The surface this binder covered is mostly β-strand, a stretch of a single-stranded DNA-binding protein from Synechococcaceae cyanobacterium SM2_3_2 where aromatic rings lie among charged side chains. The binder was a 126-residue nanobody. Every complex described here was modeled, and every outcome is a prediction drawn from those models rather than a measurement.

Target sequence: MNQVILIGHLTANPESRYFASGANVTHFRIAVDRPKPRENQPQTDFFHCQAWGKLGDIISEFTRMGHQVAVQGSIHIESYDYEGQLRWKTYVKAENVRFLTSKAEATRLTEVREATAV

Starting nanobody: QVQLVESGGGLVQAGGSLRLSCAVSGRTDGIDAMGWFRQAPGKEREFVATIRWRSGETLYADSVKGRFTISRDTAKNMVFLQMNSLKIEDTALYYCAVQLGGQGDLIPDRVWYDYWGQGTQVTVSS

Predicted starting complex, target first:
């Protein structure tokens, strides 16, 4: 059994990538606060997430940096080649996502981010 | 939680040098890696270099190997990019980025970084 449930905030806008096969993946990272962090220990954990296909499209369309989501999925460990070297990455493959940021709050976060970025 | 401020950009002739700096402030207790990315007009933000915060292990894009050097000062919470032998194609907005709580190897991909600076412009003229 490989199941994980996370509630956290996006650290950046999601990014979608499309492949020649017609498949697509949406990448996002979420920050999850630790409930009782010890002094001199990290207060927040950061998770890289992937969502494939329609779920990824919905995430890319409806979430932005700072939005809160609940993610249900599984942990994946994957190897990849970079310039001839074997490298490893760990991520959450999202199976279900619930949007926890209200429409009004999402609008407010967008306005703040645009004002700061200009 | 984390703020990143780049500096050191400017106008330089091809073949010249620049040194970019990035100051990191706020919650810095979880930094795993720092990186430099760049974005030319009409292009996607692309990987330049990254450094593992604790070990100093580095990874470079092929297009900058031998010309650029990433370094960090963990005591001052700073990361640097020394850019030598600059080419016109190096013209871009250069971003500093931080990965917090990373797992595994250094990854040369912007979607694995958590927080970003606003960028510093580097313009290389002929």
């Amino acid at each position: 059994m490989n199941q994980v449930i996370l509630i956290g905030h996006l650290t950046a806008n999601p990014e979608s990538r499309y492949f020649a096969s017609g498949a697509n993946v949406t990448h996002f990272r979420i920050a999850v606060d630790r409930p009782k962090p010890r002094e001199n220990q990290p207060q927040t954990d950061f998770f890289h997430c992937q969502a494939w296909g329609k779920l990824g499209d919905i995430i890319s369309e409806f979430t932005r940096m700072g939005h809160q989501v609940a993610v249900q999925g599984s942990i994946h460990i994957e190897s990849y080649d970079y310039e001839g070297q074997l490298r490893w990455k760990t991520y959450v493959k999202a199976e279900n996502v619930r949007f926890l940021t209200s429409k009004a709050e999402a609008t407010r976060l967008t306005e703040v981010r645009e004002a700061t970025a200009v | 939680q984390v703020q990143l401020v780049e500096s050191g950009g400017g106008l330089v002739q091809a073949g010249g040098s620049l040194r970019l700096s990035c100051a990191v402030s706020g919650r810095t207790d979880g930094i795993d890696a720092m990186g430099w990315f760049r974005q030319a007009p009409g292009k996607e933000r692309e990987f330049v270099a990254t450094i593992r915060w604790r070990s100093g292990e580095t990874l470079y894009a092929d297009s900058v190997k031998g010309r650029f050097t990433i370094s960090r000062d963990t005591a001052k919470n700073m990361v640097f990019l020394q850019m030598n032998s600059l080419k016109i194609e190096d013209t871009a907005l250069y971003y500093c980025a931080v990965q917090l709580g990373g797992q595994g190897d250094l990854i040369p991909d912007r979607v694995w970084y958590d927080y970003w600076g606003q960028g510093t412009q580097v313009t290389v003229s002929s």

Residues are numbered sequentially along each chain, without an antibody numbering scheme. At the start, the nanobody's CDR3 loop made most of the contacts, reaching from the target's T11, E15 and R17 across R29 and F46 to the strand around W88. CDR2 and the framework met the target near Y82, and CDR1 rested on its Q43. All substitutions were in the nanobody, each variant being built on the best design so far and compared with it.

The first variant, D109Y, replaced a CDR3 aspartate that formed a salt bridge with the target's R17. It ranked lower, and the model could not place it with confidence. Losing the charge pair may have mattered, but there were no reliable contacts to check.

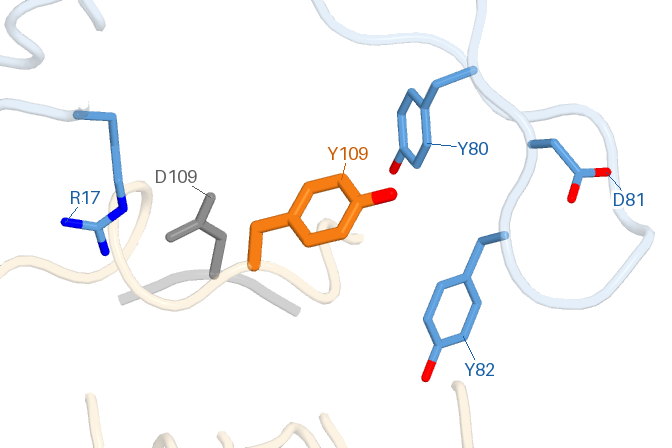
D109Y near the target's R17, Y80, D81 and Y82, with the old side chain gray, the new one orange and target residues blue. Each close-up shows one of several predicted models, with close polar atoms joined by dashes; only those that persist from model to model count as bonds in the text.

G104P changed a CDR3 glycine that only grazed the target's W88. Predicted affinity rose, and the proline was kept. It lay against target residues W88, K89 and T90, while the neighboring nanobody Q103 gained packing and hydrogen bonds with T90. Proline probably both added surface and stiffened the loop in a shape that suited this strand.

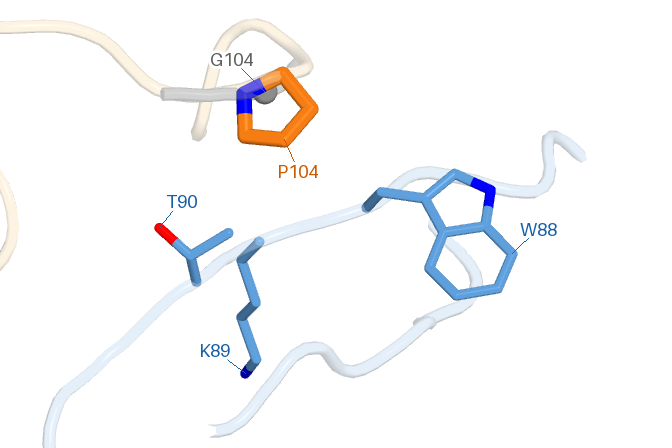
G104P beside the target's W88, K89 and T90.

D109S exchanged the aspartate paired with the target's R17 for a small, neutral side chain. This variant ranked lower. Serine found no lasting partner, and the nanobody's V111 also lost its packing on R17, suggesting that the salt bridge helped seat this part of the loop.

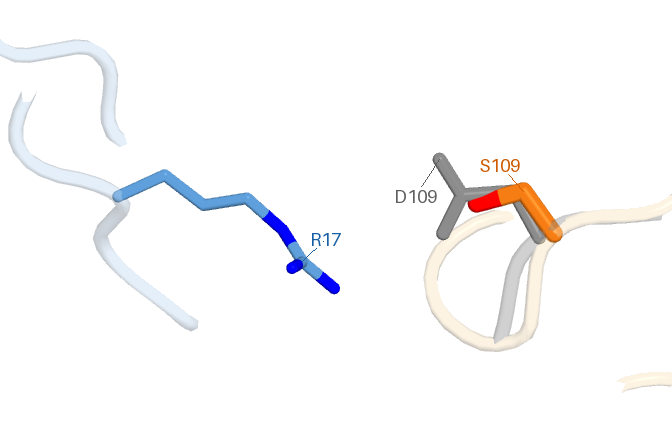
D109S with the target's R17.

D109P+R110H altered adjacent CDR3 residues that formed salt bridges with the target's R17 and E15, respectively. Predicted affinity fell sharply, and no dependable binding arrangement emerged. Lost charge pairs or proline's constraint on the backbone could be responsible; the two substitutions could not be separated.

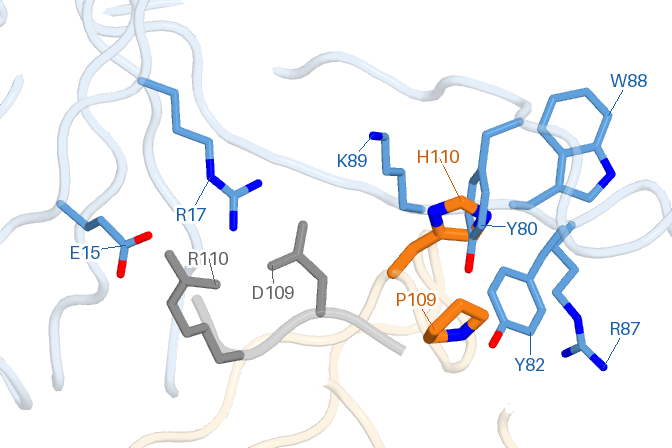
D109P+R110H, overlaid on the earlier design's pose, near target residues including E15, R17, Y80 and Y82.

In I107P, the residue replaced was a CDR3 isoleucine in light contact with the target's Y80 and K89. The variant ranked far lower, with its placement uncertain. So little contact was at stake that loop shape seems the likelier cause: a proline directly before the nanobody's P108 would tightly restrict the backbone.

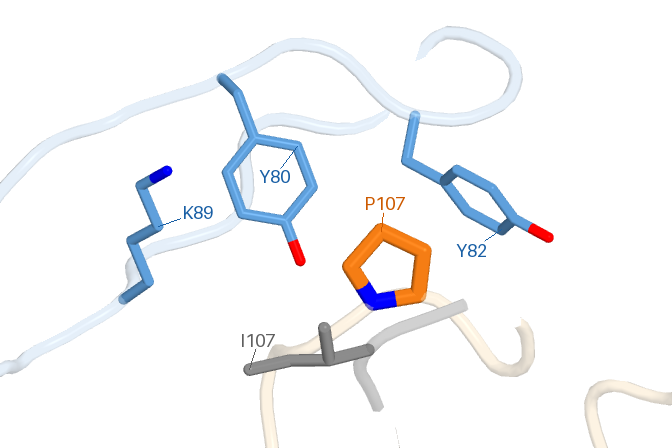
I107P near the target's Y80, Y82 and K89.

L59G removed a CDR2 side chain that rested on the target's Y82 and R87. Predicted affinity fell. Glycine scarcely reached Y82, and in the nanobody's framework F47 came off Y82 and D62 came off E83. Some packing appeared in CDR3, but the leucine seems to have supported this whole edge of the interface.

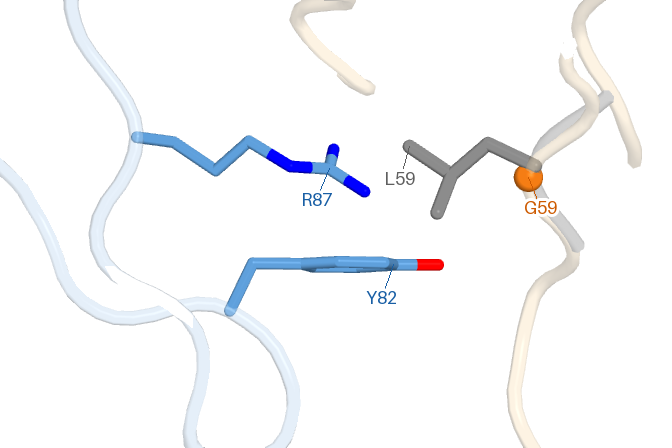
L59G with the target's Y82 and R87.

R110Y replaced the CDR3 arginine that paired with the target's E15 while sitting near the like-charged R17. The ranking was essentially unchanged, and arginine stayed. Tyrosine leaned on E15, and the nanobody's E44 gained a salt bridge to R17, while its V111 lost contact with the target's H48. Gains and losses may have canceled.

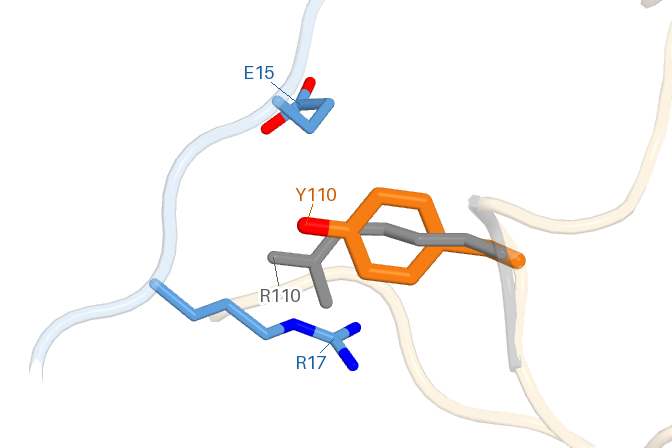
R110Y with the target's E15 and R17.

G102N put a side chain on a CDR3 glycine that had no consistent target contact. It ranked higher and was carried forward. The asparagine only brushed the target's T90, but its neighbors shifted. The nanobody's L100 gained packing on T11, a backbone hydrogen bond to the target's R29 passed from L100 to V111, and Q103 gave up part of its contact with T90. Any benefit was probably indirect, through the loop's conformation.

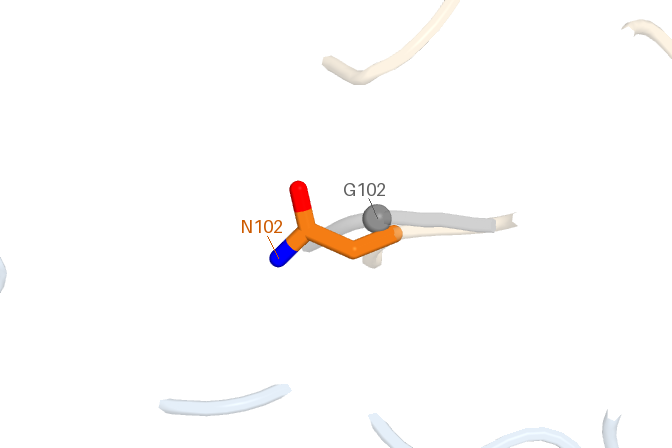
G102N, with no target residue close enough to be drawn.

Q103Y+D114E changed two CDR3 residues: the glutamine hydrogen-bonded to the backbone of the target's T90, and the aspartate hydrogen-bonded to T11 and formed a salt bridge with R29. Predicted affinity dropped steeply. Glutamate preserved the aspartate's contacts, whereas tyrosine moved onto the target's H48 and the nanobody's P104 lost its packing along W88 to T90. That casts suspicion on the tyrosine, though neither substitution was tested alone.

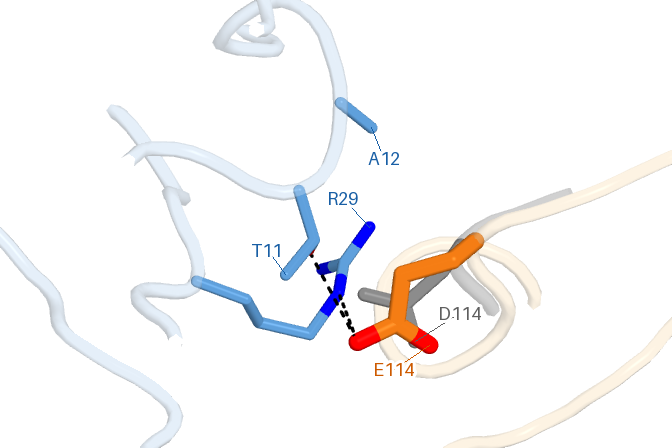
The D114E substitution with the target's T11, A12 and R29.

Q103S shortened the same glutamine, the one bonded to the target's T90 backbone. The variant ranked lower. Serine made only glancing contact with the target's W88 and K89, and despite gains elsewhere, P104 again lost packing on those residues. Glutamine's reach to T90 may help hold the proline against the strand.

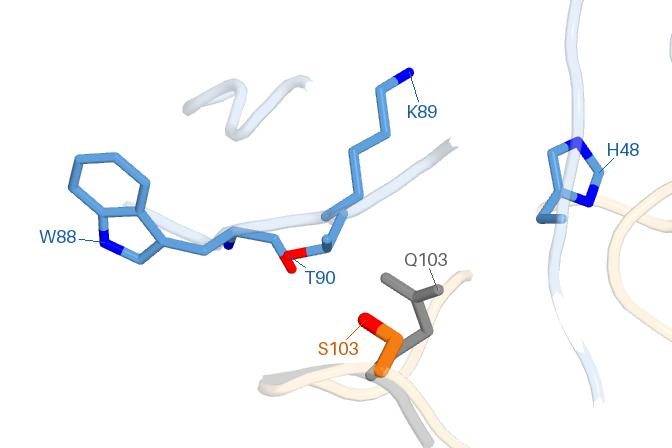
Q103S among the target's H48, W88, K89 and T90.

G30T replaced a CDR1 glycine at the fringe of the target's F46. Predicted affinity went down. Threonine packed on the target's P42 and F46, and nearby CDR1 residues gained contacts too, while the nanobody's L100 left T11. The contacts do not readily explain the result, but a larger interface was not enough.

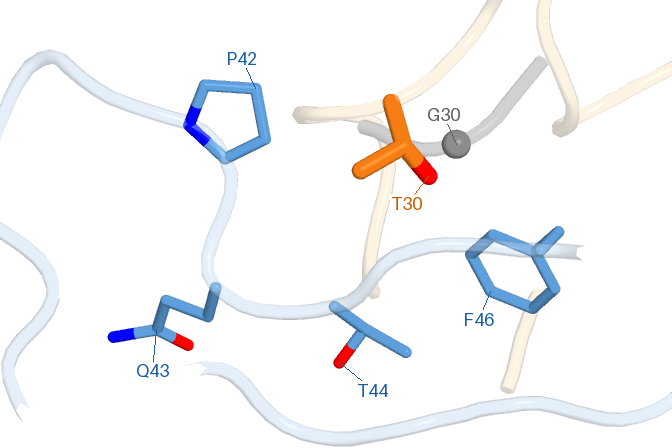
G30T near the target's P42, Q43, T44 and F46.

V111L enlarged a CDR3 valine that sat on the target's E15, R17 and H27, with a backbone hydrogen bond to R29. It ranked higher and became the best design so far. Leucine kept all those contacts, and the nanobody's W112 now also packed on H27. The longer side chain probably filled the space over the histidine and the aliphatic stems of the charged residues more fully.

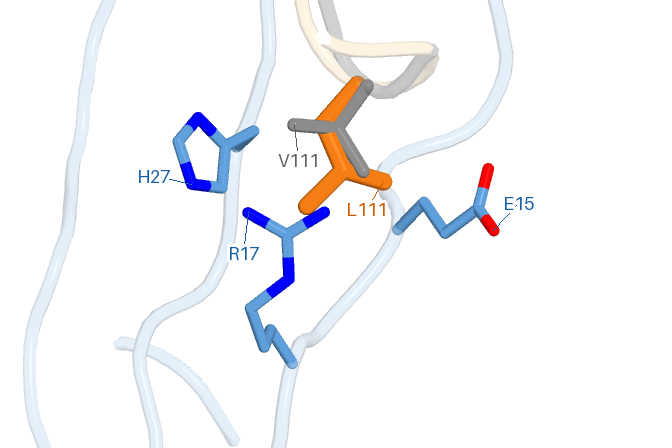
V111L against the target's E15, R17 and H27.

R110K kept the positive charge of the arginine paired with the target's E15. Predicted affinity held about level, and the substitution was not adopted. Lysine made no persistent contact. Together with the tyrosine result, this suggests that the E15 salt bridge contributed little overall, perhaps because repulsion from R17 offset it.

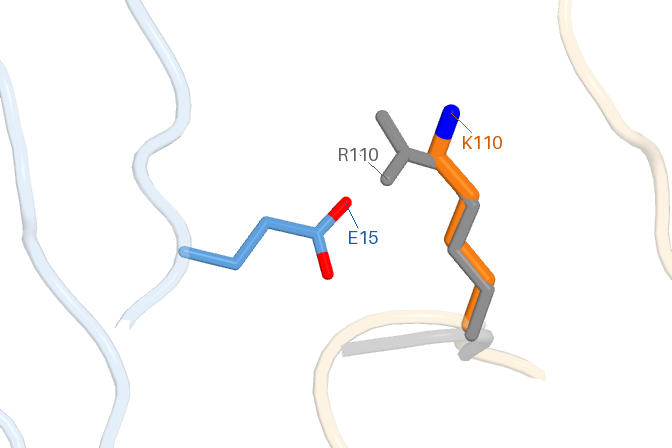
R110K with the target's E15.

D29S+D109F replaced a CDR1 aspartate that skimmed the target's Q43 and the CDR3 aspartate paired with R17. The variant ranked about the same, so both aspartates stayed. Serine had no regular contact, while phenylalanine packed on the target's Y80. Aromatic packing may have compensated for the salt bridge, but the second substitution and the changed background leave that uncertain, especially as tyrosine here had ranked lower.

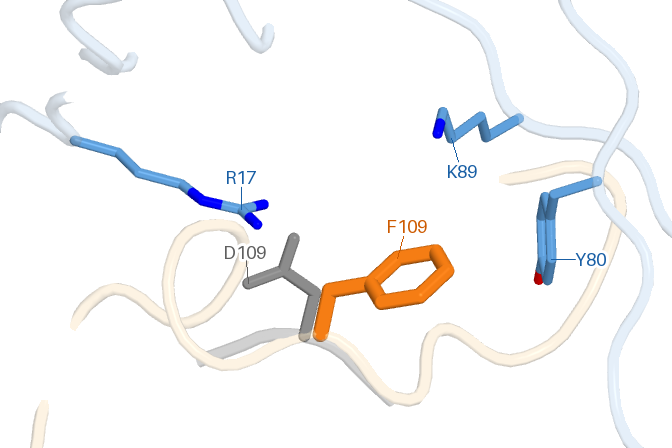
The D109F substitution near the target's R17, Y80 and K89.

L59K put a positive charge in place of the CDR2 leucine lying on the target's Y82 and R87. Predicted affinity fell a long way, and the model settled on no trustworthy pose. Lysine may have been repelled by R87 and, like glycine, been unable to reproduce leucine's hydrophobic packing.

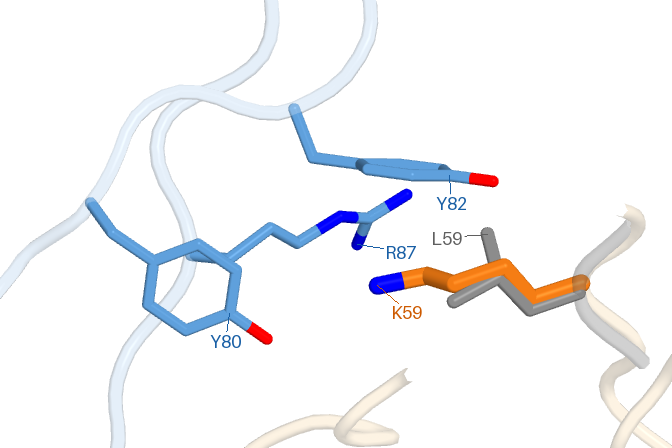
L59K near the target's Y80, Y82 and R87.

M34V+Y115N changed a CDR1 methionine with no stable target contact and a CDR3 tyrosine that packed on the target's T11 and hydrogen-bonded to its backbone. The pair ranked higher, and both were kept. Neither new residue held a contact with the target, and the nanobody's I107 lost its packing on K89. The contacts do not account for the gain, and neither substitution can be credited alone.

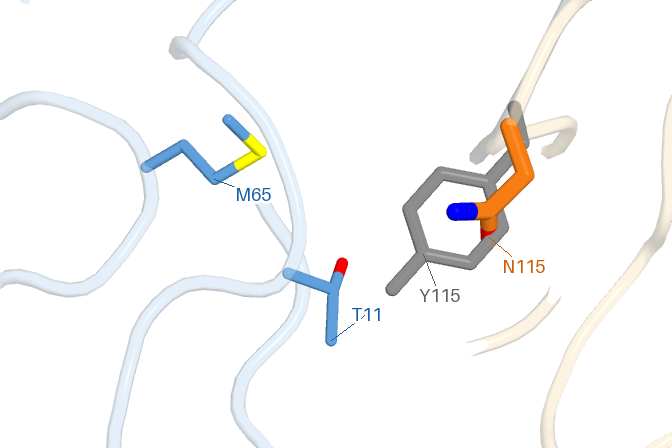
The Y115N substitution near the target's T11 and M65.

G101L added bulk at a CDR3 glycine that lightly touched the target's F46. It ranked much lower. Leucine packed on the target's F46, F47 and H48, and the nanobody's Q103 gained a hydrogen bond to T90. The new contacts do not explain the fall; the loop may need glycine's small size or backbone freedom here.

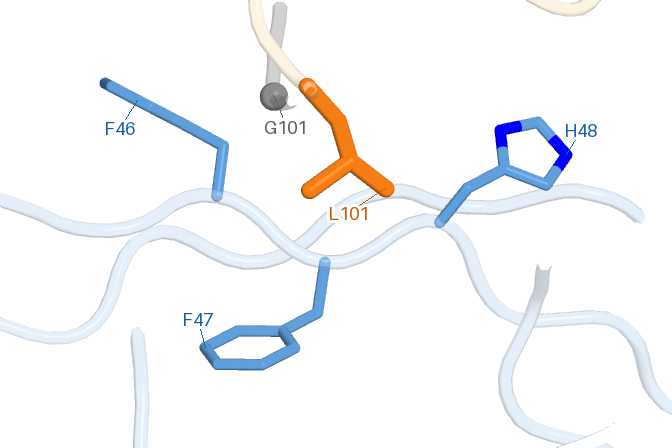
G101L against the target's F46, F47 and H48.

The best design overall carried M34V+G102N+G104P+V111L+Y115N. It ranked far higher than the starting nanobody, and its interface was modeled with confidence.

Final nanobody: QVQLVESGGGLVQAGGSLRLSCAVSGRTDGIDAVGWFRQAPGKEREFVATIRWRSGETLYADSVKGRFTISRDTAKNMVFLQMNSLKIEDTALYYCAVQLGNQPDLIPDRLWYDNWGQGTQVTVSS

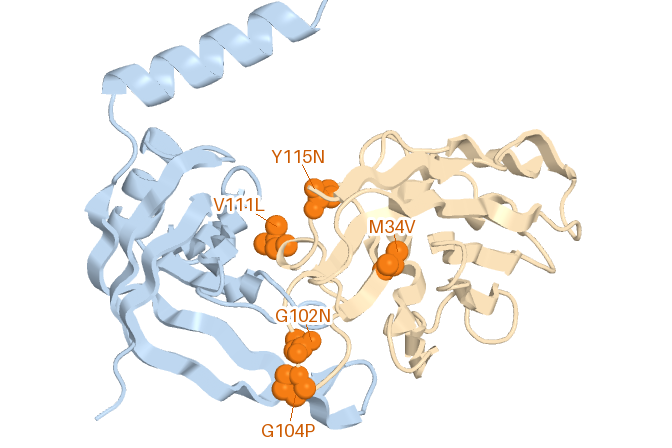
The whole final complex, with the target pale blue, the nanobody pale orange and side chains that differ from the start as orange spheres.

On this target, the predictions favor a CDR3 that follows the strand from R87 to T90, with glutamine at nanobody position 103, proline at 104 and D105 hydrogen-bonding to the backbone of the target's W88. They favor hydrophobic leucines at 111, over the target's E15, R17 and H27, and at 59, against its Y82 and R87. The nanobody's L100 on the target's T11 and F46, W112 on H27, H48 and K89, and D114 paired with R29 persisted in the final interface, though none was tested alone. Aspartate at 109, facing the target's R17, is the best-supported choice, with phenylalanine a possible alternative, while 110 accepted tyrosine or lysine.

The predictions argue against proline at nanobody position 107, glycine or lysine at 59, serine at 103, serine or tyrosine at 109, and replacing the glycines at 30 and 101 with threonine and leucine. Near the target's F46, added bulk made more contacts yet lowered predicted affinity, so the models favor leaving those positions small.